Substitutions in a nanobody against a PqqD family protein

A glutamate on one of the target's helices is the busiest residue of this site, with aromatic, aliphatic, polar and charged side chains of the binder all gathered around it. The target is a PqqD family protein from a Deltaproteobacteria bacterium, and the binder is a nanobody of 123 residues. Every structure and every shift in binding here comes from computation, not from measurement.

Target sequence: MRKHKMAELGKIYRRNDNFVFRQIEGETILVPIRGNVGDLDCIYSLNPVGALVWEHLDGSQDLGAIKNRIAAEYDIADDKAETDLLLFIDEMKTIAAVMIPSL

Starting nanobody: QVQLQESGGGLVQPGGSLRLSCAASGDSFGDYAMGWYRQAPGHQRELVAVKFSERLLLYTESVKGRFTISRDNARKMVYLQMNSLKPEDTAVYYCNANLLGVNFDDENAETYWGQGTQVTVSS

The two are predicted to dock like this:
């Protein structure tokens, strides 16, 4: 179990360029910009933690580095930061907002 | 195996409010994105709102500002507060659960539906 979580923390993801990040009237949102067939008039809202993670999904930082930023910024236990991050990555995968970078 | 049961539908005048509830049973409620879809007669089922977590939620544009989705993981409940209702909101509303980590459109997506609750907005 511990080894499995460490393997996940070594993974690197990048933002999908088909989502545009905006801050409008104090709200942080993701807007899909290439919704062809099945185009959704949907607006995704992120809280501050989600916005922090999104900013650092740059294709070069691993999830361990991002976890440390969450823990430091929000002064929370390492296990909580890890759990929240891994759940957020699953959320991003669910809406196809993240990709594994190519070599 | 997730089972979903909606409640709270009914008849309401334009400008009125309703609160829909969805009770979930089964394992791992926190592993699912919980949402509401709706279907009017003669139309395709459309997404209304999804609550992934406190970090991420979405609304279809036509309901943003009027509807509020919330979820209670401890009680395995999801809610849709519908304010400023319009005749075009008339539909059967379905509770929905999607396993996190698999894209909604993936053929391997794990999706569950309730049986629906009727909302009718009529003057």
């Amino acid at each position: 179990m511990r080894k499995h979580k460490m393997a996940e923390l070594g993974k690197i993801y990048r933002r999908n360029d088909n989502f545009v990040f905006r801050q409008i009237e104090g709200e942080t949102i993701l807007v899909p910009i290439r919704g062809n067939v099945g185009d959704l008039d949907c607006i995704y809202s992120l809280n501050p933690v989600g916005a922090l993670v999104w900013e650092h999904l740059d294709g070069s930082q691993d999830l361990g580095a991002i976890k440390n930023r969450i823990a430091a910024e929000y002064d929370i236990a390492d296990d909580k930061a890890e759990t929240d991050l891994l759940l957020f990555i699953d959320e991003m995968k669910t809406i196809a907002a993240v990709m594994i970078p190519s070599l | 195996q997730v089972q979903l049961q909606e409640s709270g539908g009914g008849l309401v005048q334009p400008g009125g409010s309703l609160r829909l509830s969805c009770a979930a049973s089964g394992d791992s409620f926190g592993d699912y994105a919980m949402g509401w879809y709706r279907q009017a007669p003669g139309h395709q089922r459309e997404l209304v709102a999804v609550k992934f977590s406190e970090r991420l939620l979405l609304y279809t544009e036509s309901v943003k500002g009027r509807f509020t989705i919330s979820r209670d993981n401890a009680r395995k409940m999801v809610y849709l507060q519908m304010n400023s209702l319009k005749p075009e909101d008339t539909a059967v509303y379905y509770c929905n659960a999607n396993l996190l980590g698999v894209n909604f459109d993936d053929e391997n997506a794990e999706t569950y539906w309730g049986q629906g609750t009727q909302v009718t907005v009529s003057s």

Numbering runs sequentially along each chain, without an antibody scheme, and makes that target glutamate Glu91. The nanobody's CDR2 region forms backbone hydrogen bonds along a target strand and the adjoining loop, at Ile43, Ser45 and Asn47, while several of its side chains reach the helix spanning Asp84 to Ile95. Its CDR3 loop meets that helix around target Thr94. Each variant is compared with the parent sequence, meaning the best design so far.

1. What does Asn103Pro do to binding? Nothing notable; predicted binding holds steady. In CDR3, Asn103 hydrogen-bonds to the backbone of target Thr94, whereas proline has no donor and only grazes target Lys93 and Thr94. That bond therefore seems dispensable. With nothing gained, the parent sequence keeps its asparagine.

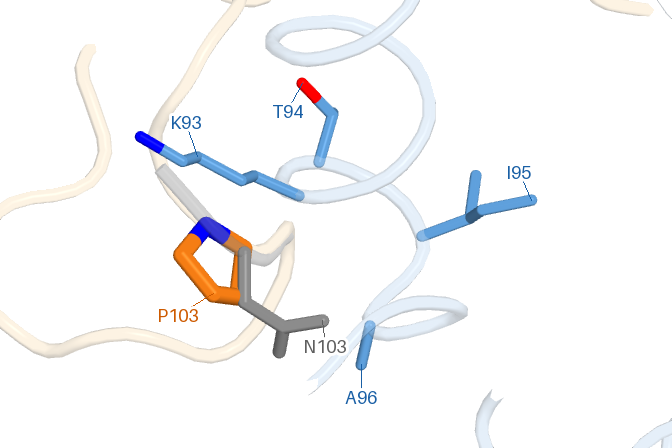
Asn103Pro near target Lys93, Thr94, Ile95 and Ala96, with the old side chain in gray, the new one in orange and target residues in blue. These views use one predicted model apiece and draw its polar contacts as dashes; the discussion ignores those that don't recur across predictions.

2. Does Leu57Glu leave binding unchanged? No, predicted binding goes down. Leu57, in CDR2, pairs its backbone with that of target Ser45 and also rests against the serine. Glutamate preserves the hydrogen bond but not the packing. It also brings a charge that finds no partner, a plausible cost beside paired strands. Leucine stays.

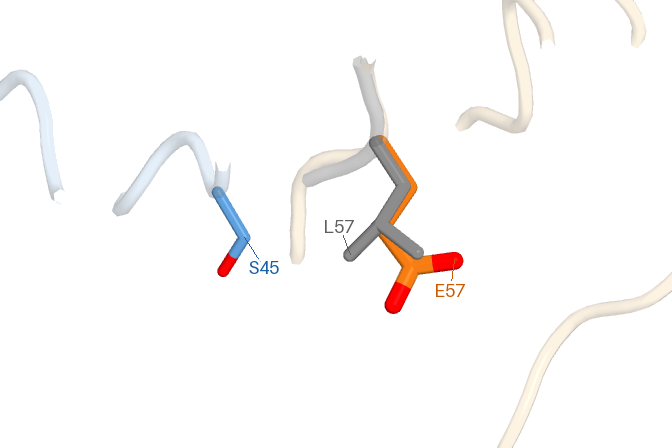
Leu57Glu beside target Ser45.

3. What verdict describes the predicted effect of Arg55Lys on binding? Decline. Arg55 of CDR2 forms salt bridges with target Asp84 and Glu91, lies against Asn47 and Phe88, and shares a backbone hydrogen bond with Asn47. Lysine retains most of this and adds packing against target Val49 and Asp84, but loses the Glu91 bridge. Perhaps a compact charge with only one partner sits poorly in these partly nonpolar surroundings. The substitution is dropped.

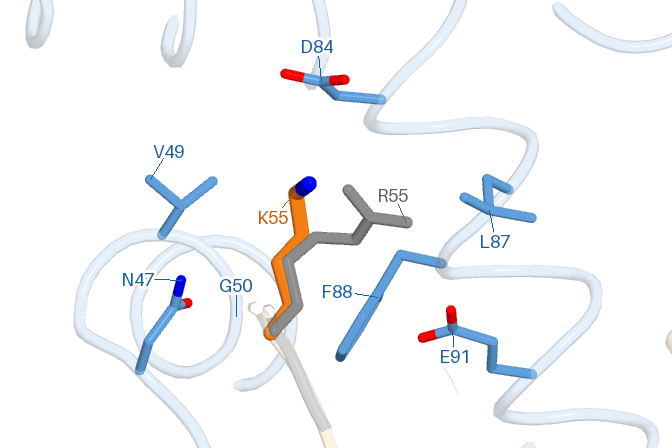
Arg55Lys among target Asn47, Val49, Asp84, Phe88 and Glu91.

4. If the Phe52Leu variant were built, would it bind better than the parent sequence? Probably not; it is predicted to fall short. The ring of Phe52, in CDR2, covers Glu91, Thr94 and Ile95 on the target helix, and the smaller leucine misses Glu91. Binder Leu100 gains contact with target Thr94, but binder Glu54 and Arg55 lose their hydrogen bonds to target Asn47, and Arg55 its bridge to target Asp84. The ring may help seat the whole loop, and it is retained.

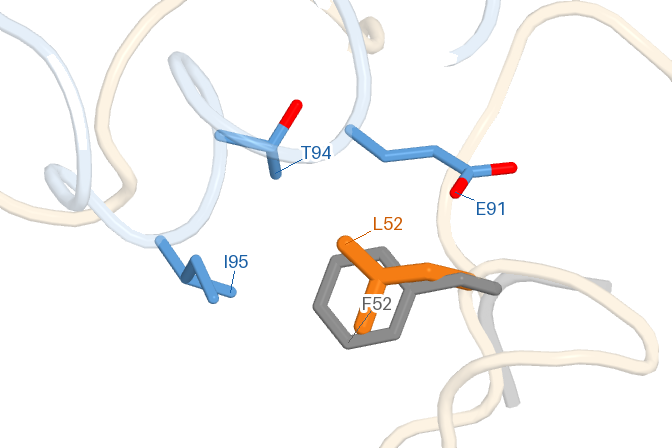
Phe52Leu with target Glu91, Thr94 and Ile95, the old binder laid onto the new pose.

5. Is Leu100Tyr positive, negative or null for affinity? Null, by the prediction. Leu100 in CDR3 leans on target Glu91, while the bulkier tyrosine merely brushes Thr94. Binder Phe52, Leu56 and Leu57 also lose their packing against target Thr94, Leu46 and Ser45, respectively. The contacts do not explain why these losses cost so little. The parent sequence stands.

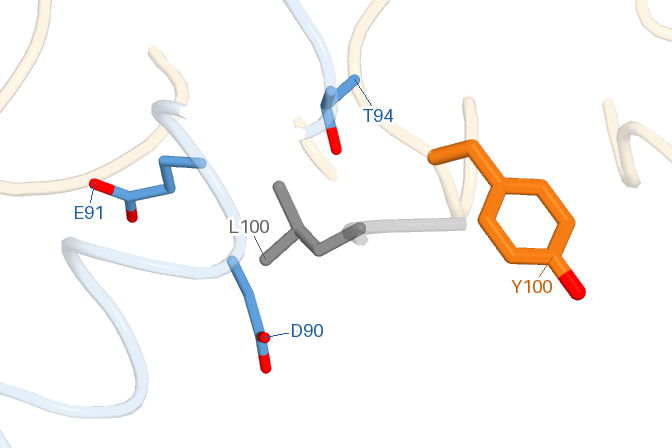
Leu100Tyr near target Asp90, Glu91 and Thr94.

6. How would binding shift if the nanobody took on Leu56His? It is expected to weaken sharply. Leu56 of CDR2 sits between the target's strand and helix, touching Tyr44 and Leu46 on one and Glu91 and Met92 on the other. With histidine, the nanobody cannot be placed reliably, so there are no new contacts to read. A flat, polar ring probably suits this largely hydrophobic recess badly. Leucine remains.

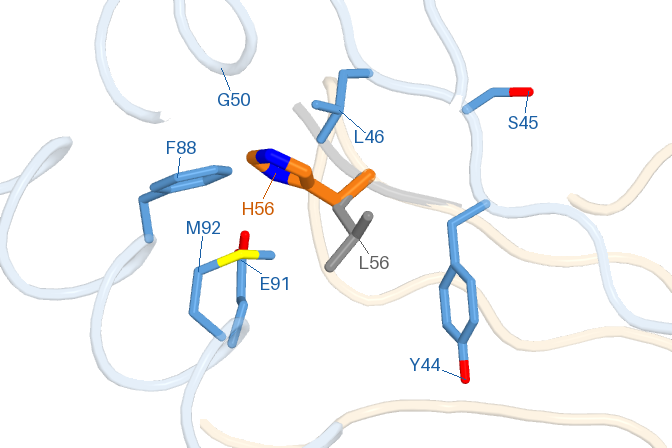
Leu56His laid onto the parent's pose, among target Tyr44, Leu46, Phe88, Glu91 and Met92.

7. What does Leu57Ile do to binding? Very little; computed binding stays about level. Like glutamate, isoleucine keeps the backbone bond to target Ser45 and gives up the packing against it. The lost packing alone is thus unlikely to explain the glutamate result, and charge or reduced hydrophobicity becomes the better suspect. The tie leaves leucine in place.

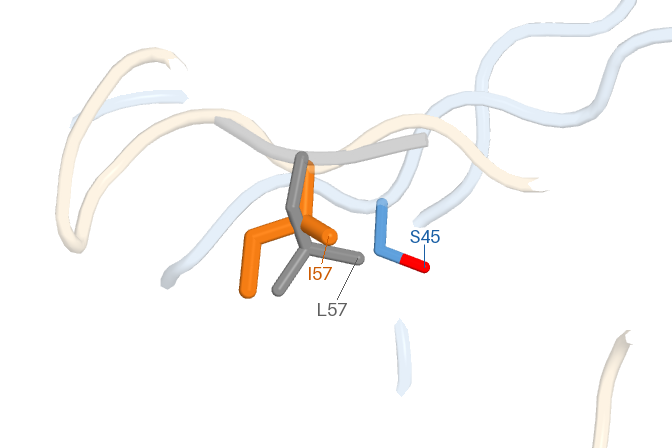
Leu57Ile beside target Ser45.

8. Does Arg55Pro leave binding unchanged? No, predicted binding falls steeply. Arginine offers a long side chain reaching target Phe88 and a backbone paired with target Asn47, whereas the proline variant yields no trustworthy arrangement of the complex. Proline is short, lacks an amide hydrogen and restricts the backbone, any of which could upset this part of CDR2. It is not carried forward.

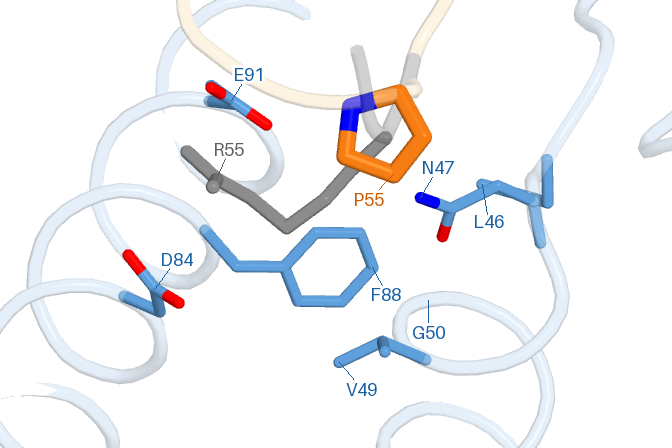
Arg55Pro laid onto the parent's pose, near target Asn47, Asp84, Phe88 and Glu91.

9. What is the modelled consequence of Phe52Trp for binding? Decline. Tryptophan still touches target Glu91 and Ile95 but trades Thr94 for Tyr44. In CDR3, Leu100 comes away from target Glu91, and Gly101 loses its hydrogen bonds to target Asp90 and Thr94. The larger ring appears to reach the strand at the expense of the nanobody's hold on the helix. Phenylalanine stays.

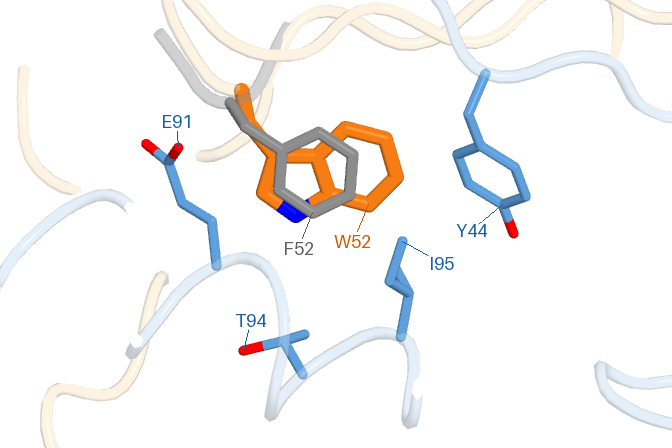
Phe52Trp with target Tyr44, Glu91, Thr94 and Ile95.

10. Would a nanobody built with Phe52Tyr beat the parent sequence? Probably not; its computed binding is weaker. Tyrosine adds only a hydroxyl, yet it too exchanges target Thr94 for Tyr44. Binder Leu56, Leu57 and Leu100 lose their packing against target Leu46, Ser45 and Glu91, respectively. The site seems to have little tolerance for extra length or polarity at the ring's tip, and the variant is set aside.

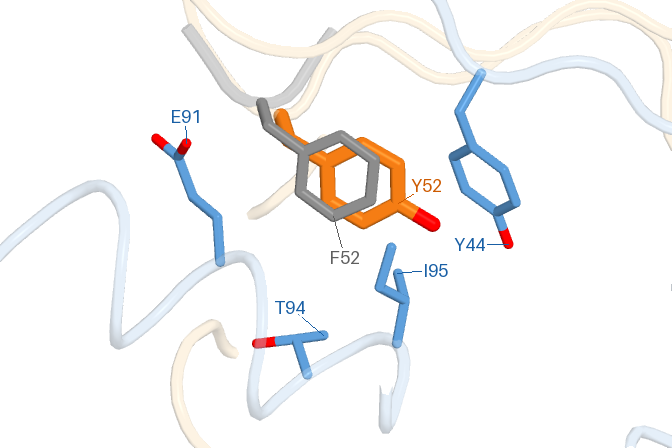
Phe52Tyr with target Tyr44, Glu91, Thr94 and Ile95.

11. Should we rate Leu58Phe positive, negative or null for affinity? Strongly negative, according to the prediction. Both side chains at this CDR2 position lie against target Cys42 and Tyr44, and binder Phe52 even gains contact with Tyr44. Farther along, however, binder Tyr59 and Glu61 lose their backbone bonds to target Ile43 and Asp41. The bulky ring may pry open that end of the pairing, a cost that separating the like charges of Glu61 and Asp41 apparently cannot repay. The parent sequence is unchanged.

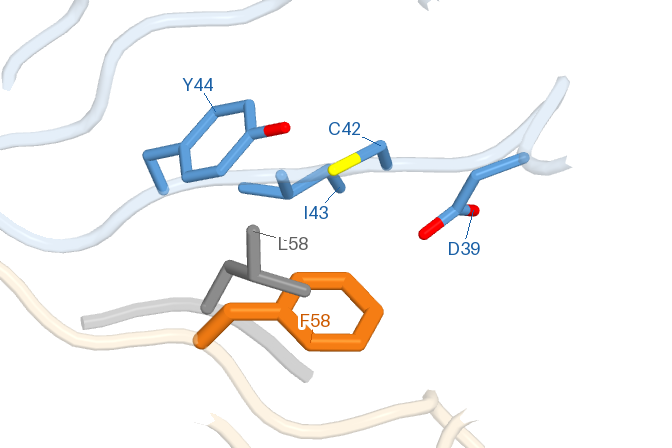
Leu58Phe near target Asp39, Cys42, Ile43 and Tyr44.

12. How would binding shift with Phe52His? It is predicted to weaken greatly. Phenylalanine lies across target Glu91, Thr94 and Ile95, but with the smaller, more polar histidine no dependable binding geometry emerges. Taken with leucine, tryptophan and tyrosine, this suggests that the position needs both the size and the nonpolar face of a phenyl ring. Phe52 is kept.

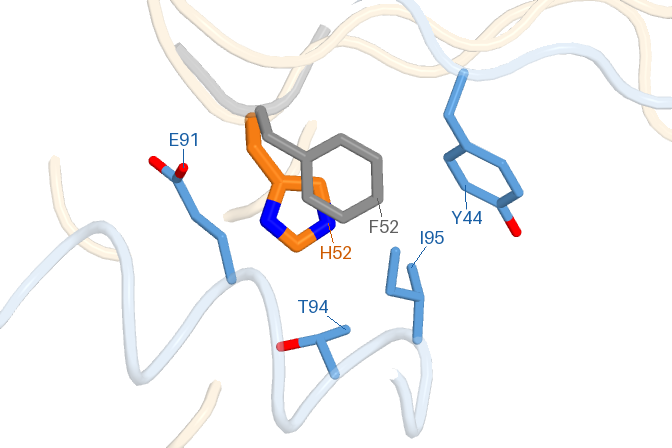
Phe52His laid onto the parent's pose, with target Tyr44, Glu91, Thr94 and Ile95.

13. What does Phe104Asn do to binding? It weakens it in the model. Phe104 in CDR3 both rests on target Thr94 and shares a backbone hydrogen bond with it. Asparagine makes no lasting contact, and its binder neighbour Asn103 also lets go of Thr94. The large hydrophobic side chain probably holds this stretch of backbone where it can bond. The parent sequence retains it.

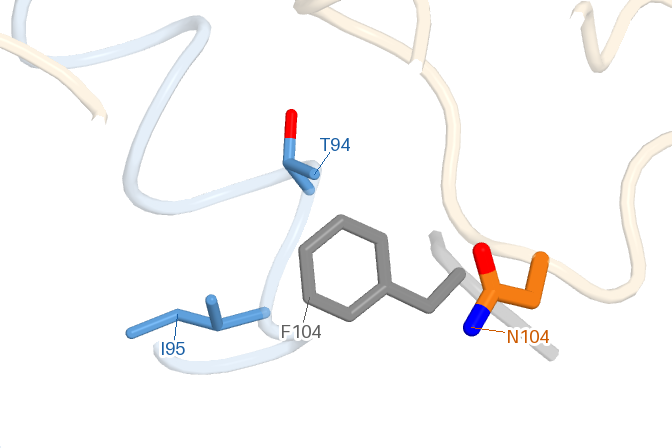
Phe104Asn near target Thr94 and Ile95.

14. Does Leu99Arg leave binding unchanged? Yes, it is predicted to be about the same. Leu99 of CDR3 only skims target Thr94, and arginine does likewise. A side chain so peripheral can presumably leave its charge in water, neither helping nor hindering. The substitution is not adopted.

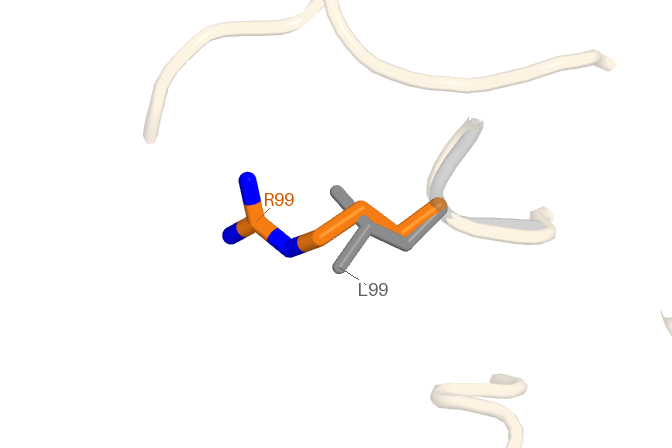
Leu99Arg, with no target residue close enough to be drawn.

15. Which verdict sums up the expected effect of Leu100Lys on binding? None. Leucine touches target Glu91, and although lysine could in principle pair with that acid or with target Asp90, it settles on neither. Binder Leu56 gains contact with target Ile95, while binder Leu57 loses its packing against target Ser45 and binder Asn103 its bond to target Thr94. As with tyrosine, the side chain at position 100 seems to matter little. Leucine stays.

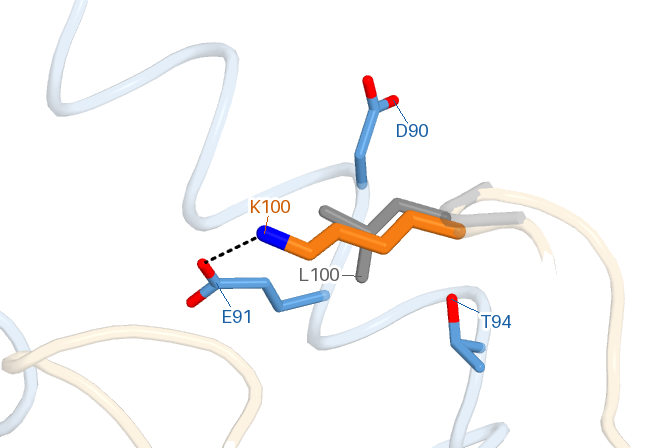
Leu100Lys near target Asp90, Glu91 and Thr94.

16. Supposing the Glu54Tyr variant were made, would it outdo the parent sequence? Probably not; its predicted binding falls far short. Glu54 in CDR2 has a backbone hydrogen bond to target Asn47, and the tyrosine variant cannot be positioned on the target with confidence. A backbone contact does not explain so large a side-chain effect, though crowding or an altered loop shape is possible. Glutamate is retained.

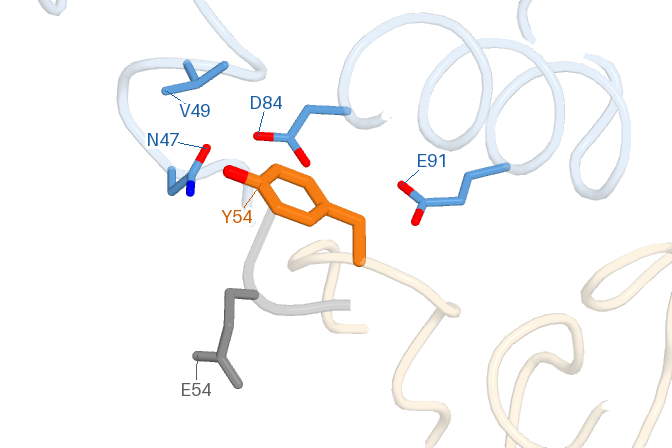
Glu54Tyr laid onto the parent's pose, near target Asn47, Val49, Asp84 and Glu91.

17. Does Leu57Arg count as positive, negative or null for affinity? Negative, the prediction says. Arginine keeps the backbone bond to target Ser45 without leucine's packing. Binder Glu54 also loses its bond to target Asn47, and framework Lys64 its salt bridge to target Glu27. Since either charge fares worse here while isoleucine is tolerated, the position appears to prefer an uncharged, aliphatic side chain. The parent sequence stands.

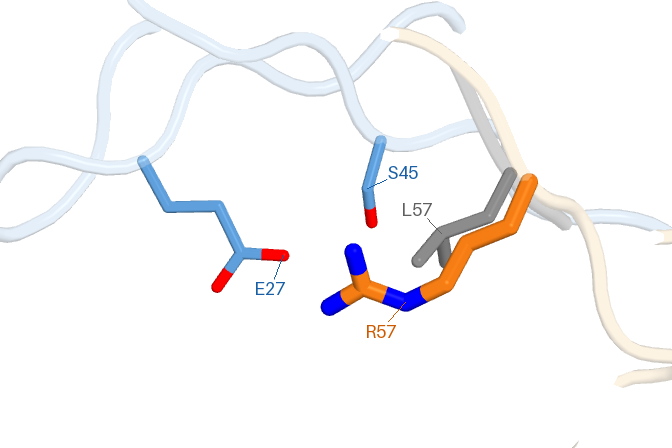
Leu57Arg with target Glu27 and Ser45.

18. How would binding shift if the nanobody took on Arg55Met? It is predicted to strengthen. Methionine gives up the salt bridges to target Asp84 and Glu91, yet keeps the backbone bond to Asn47 and the packing against Asn47 and Phe88. It also lies against target Asp84 and Leu87, while binder Leu56 loses contact with target Leu46. A long, flexible, neutral chain plausibly fills this space without the cost of stripping water from a charge, which arginine and lysine both pay. This variant becomes the parent sequence.

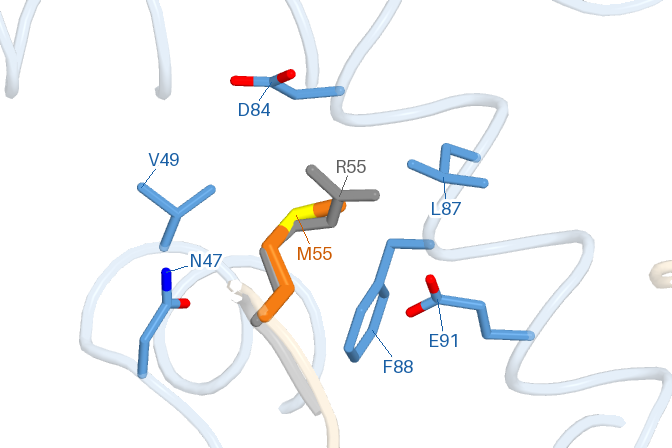
Arg55Met among target Asn47, Val49, Asp84, Leu87, Phe88 and Glu91.

19. What does Leu58Ile do to binding, with Met55 now in place? It strengthens predicted binding. Isoleucine touches target Cys42 and Tyr44 just as leucine does. Elsewhere there are only losses: binder Leu56 and Leu57 no longer pack against target Tyr44 and Ser45, and binder Thr60 loses a hydrogen bond to the backbone of target Asp41. The contacts do not account for the gain, although a beta-branched residue may favor the extended backbone needed here without phenylalanine's bulk. The substitution is carried forward.

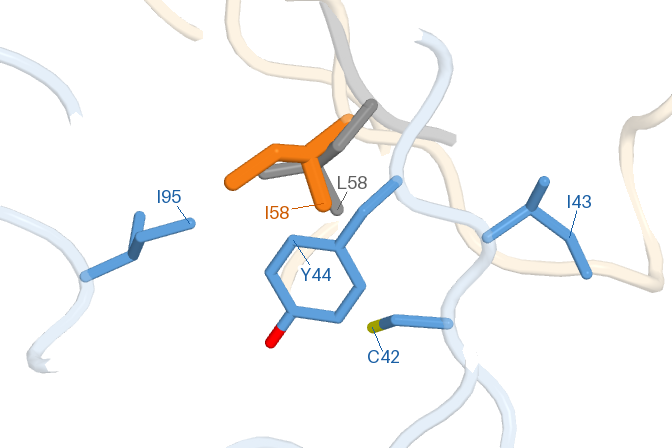
Leu58Ile near target Cys42, Ile43, Tyr44 and Ile95.

The best design overall is Arg55Met + Leu58Ile. Its interface is modelled with confidence, and it is predicted to bind far better than the starting nanobody.

Final sequence: QVQLQESGGGLVQPGGSLRLSCAASGDSFGDYAMGWYRQAPGHQRELVAVKFSEMLLIYTESVKGRFTISRDNARKMVYLQMNSLKPEDTAVYYCNANLLGVNFDDENAETYWGQGTQVTVSS

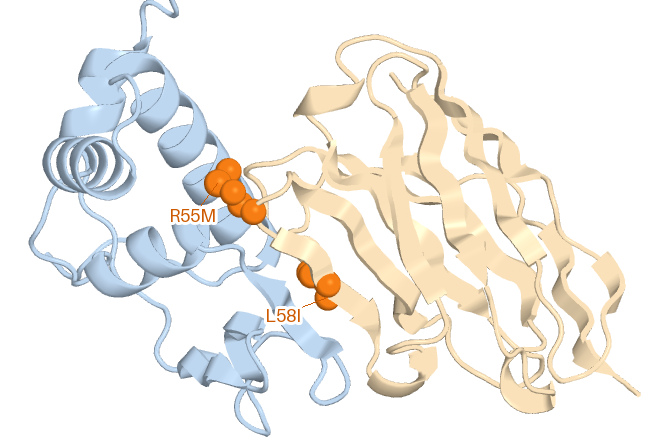
The whole final complex, with the target in pale blue, the binder in pale orange and the side chains of Arg55Met + Leu58Ile as orange spheres.

What, then, does this target want from a binder? The predictions favor a backbone that pairs with target Asn47, Ser45, Ile43 and Asp41, through binder positions 55, 57, 59 and 61, together with closely fitted nonpolar side chains in CDR2. They favor phenylalanine at 52 against target Glu91, Thr94 and Ile95, methionine at 55 beside target Leu87 and Phe88, and leucine at 56 against target Glu91 and Met92. Binder position 57 accepts leucine or isoleucine, and 58 does best with isoleucine over target Cys42 and Tyr44. In CDR3, Gly101 and Phe104 hold the target helix around Thr94, whereas the substitutions tried at 99, 100 and 103 make little difference.

The same predictions argue against resizing the binder's ring at 52 or making it polar, and against tyrosine at 54, proline or lysine at 55, histidine at 56, a charge at 57, phenylalanine at 58 and asparagine at 104. Although the target helix carries several acids, none of the positive side chains introduced improves computed binding. What the predictions reward is hydrophobic fit that leaves the backbone pairing intact.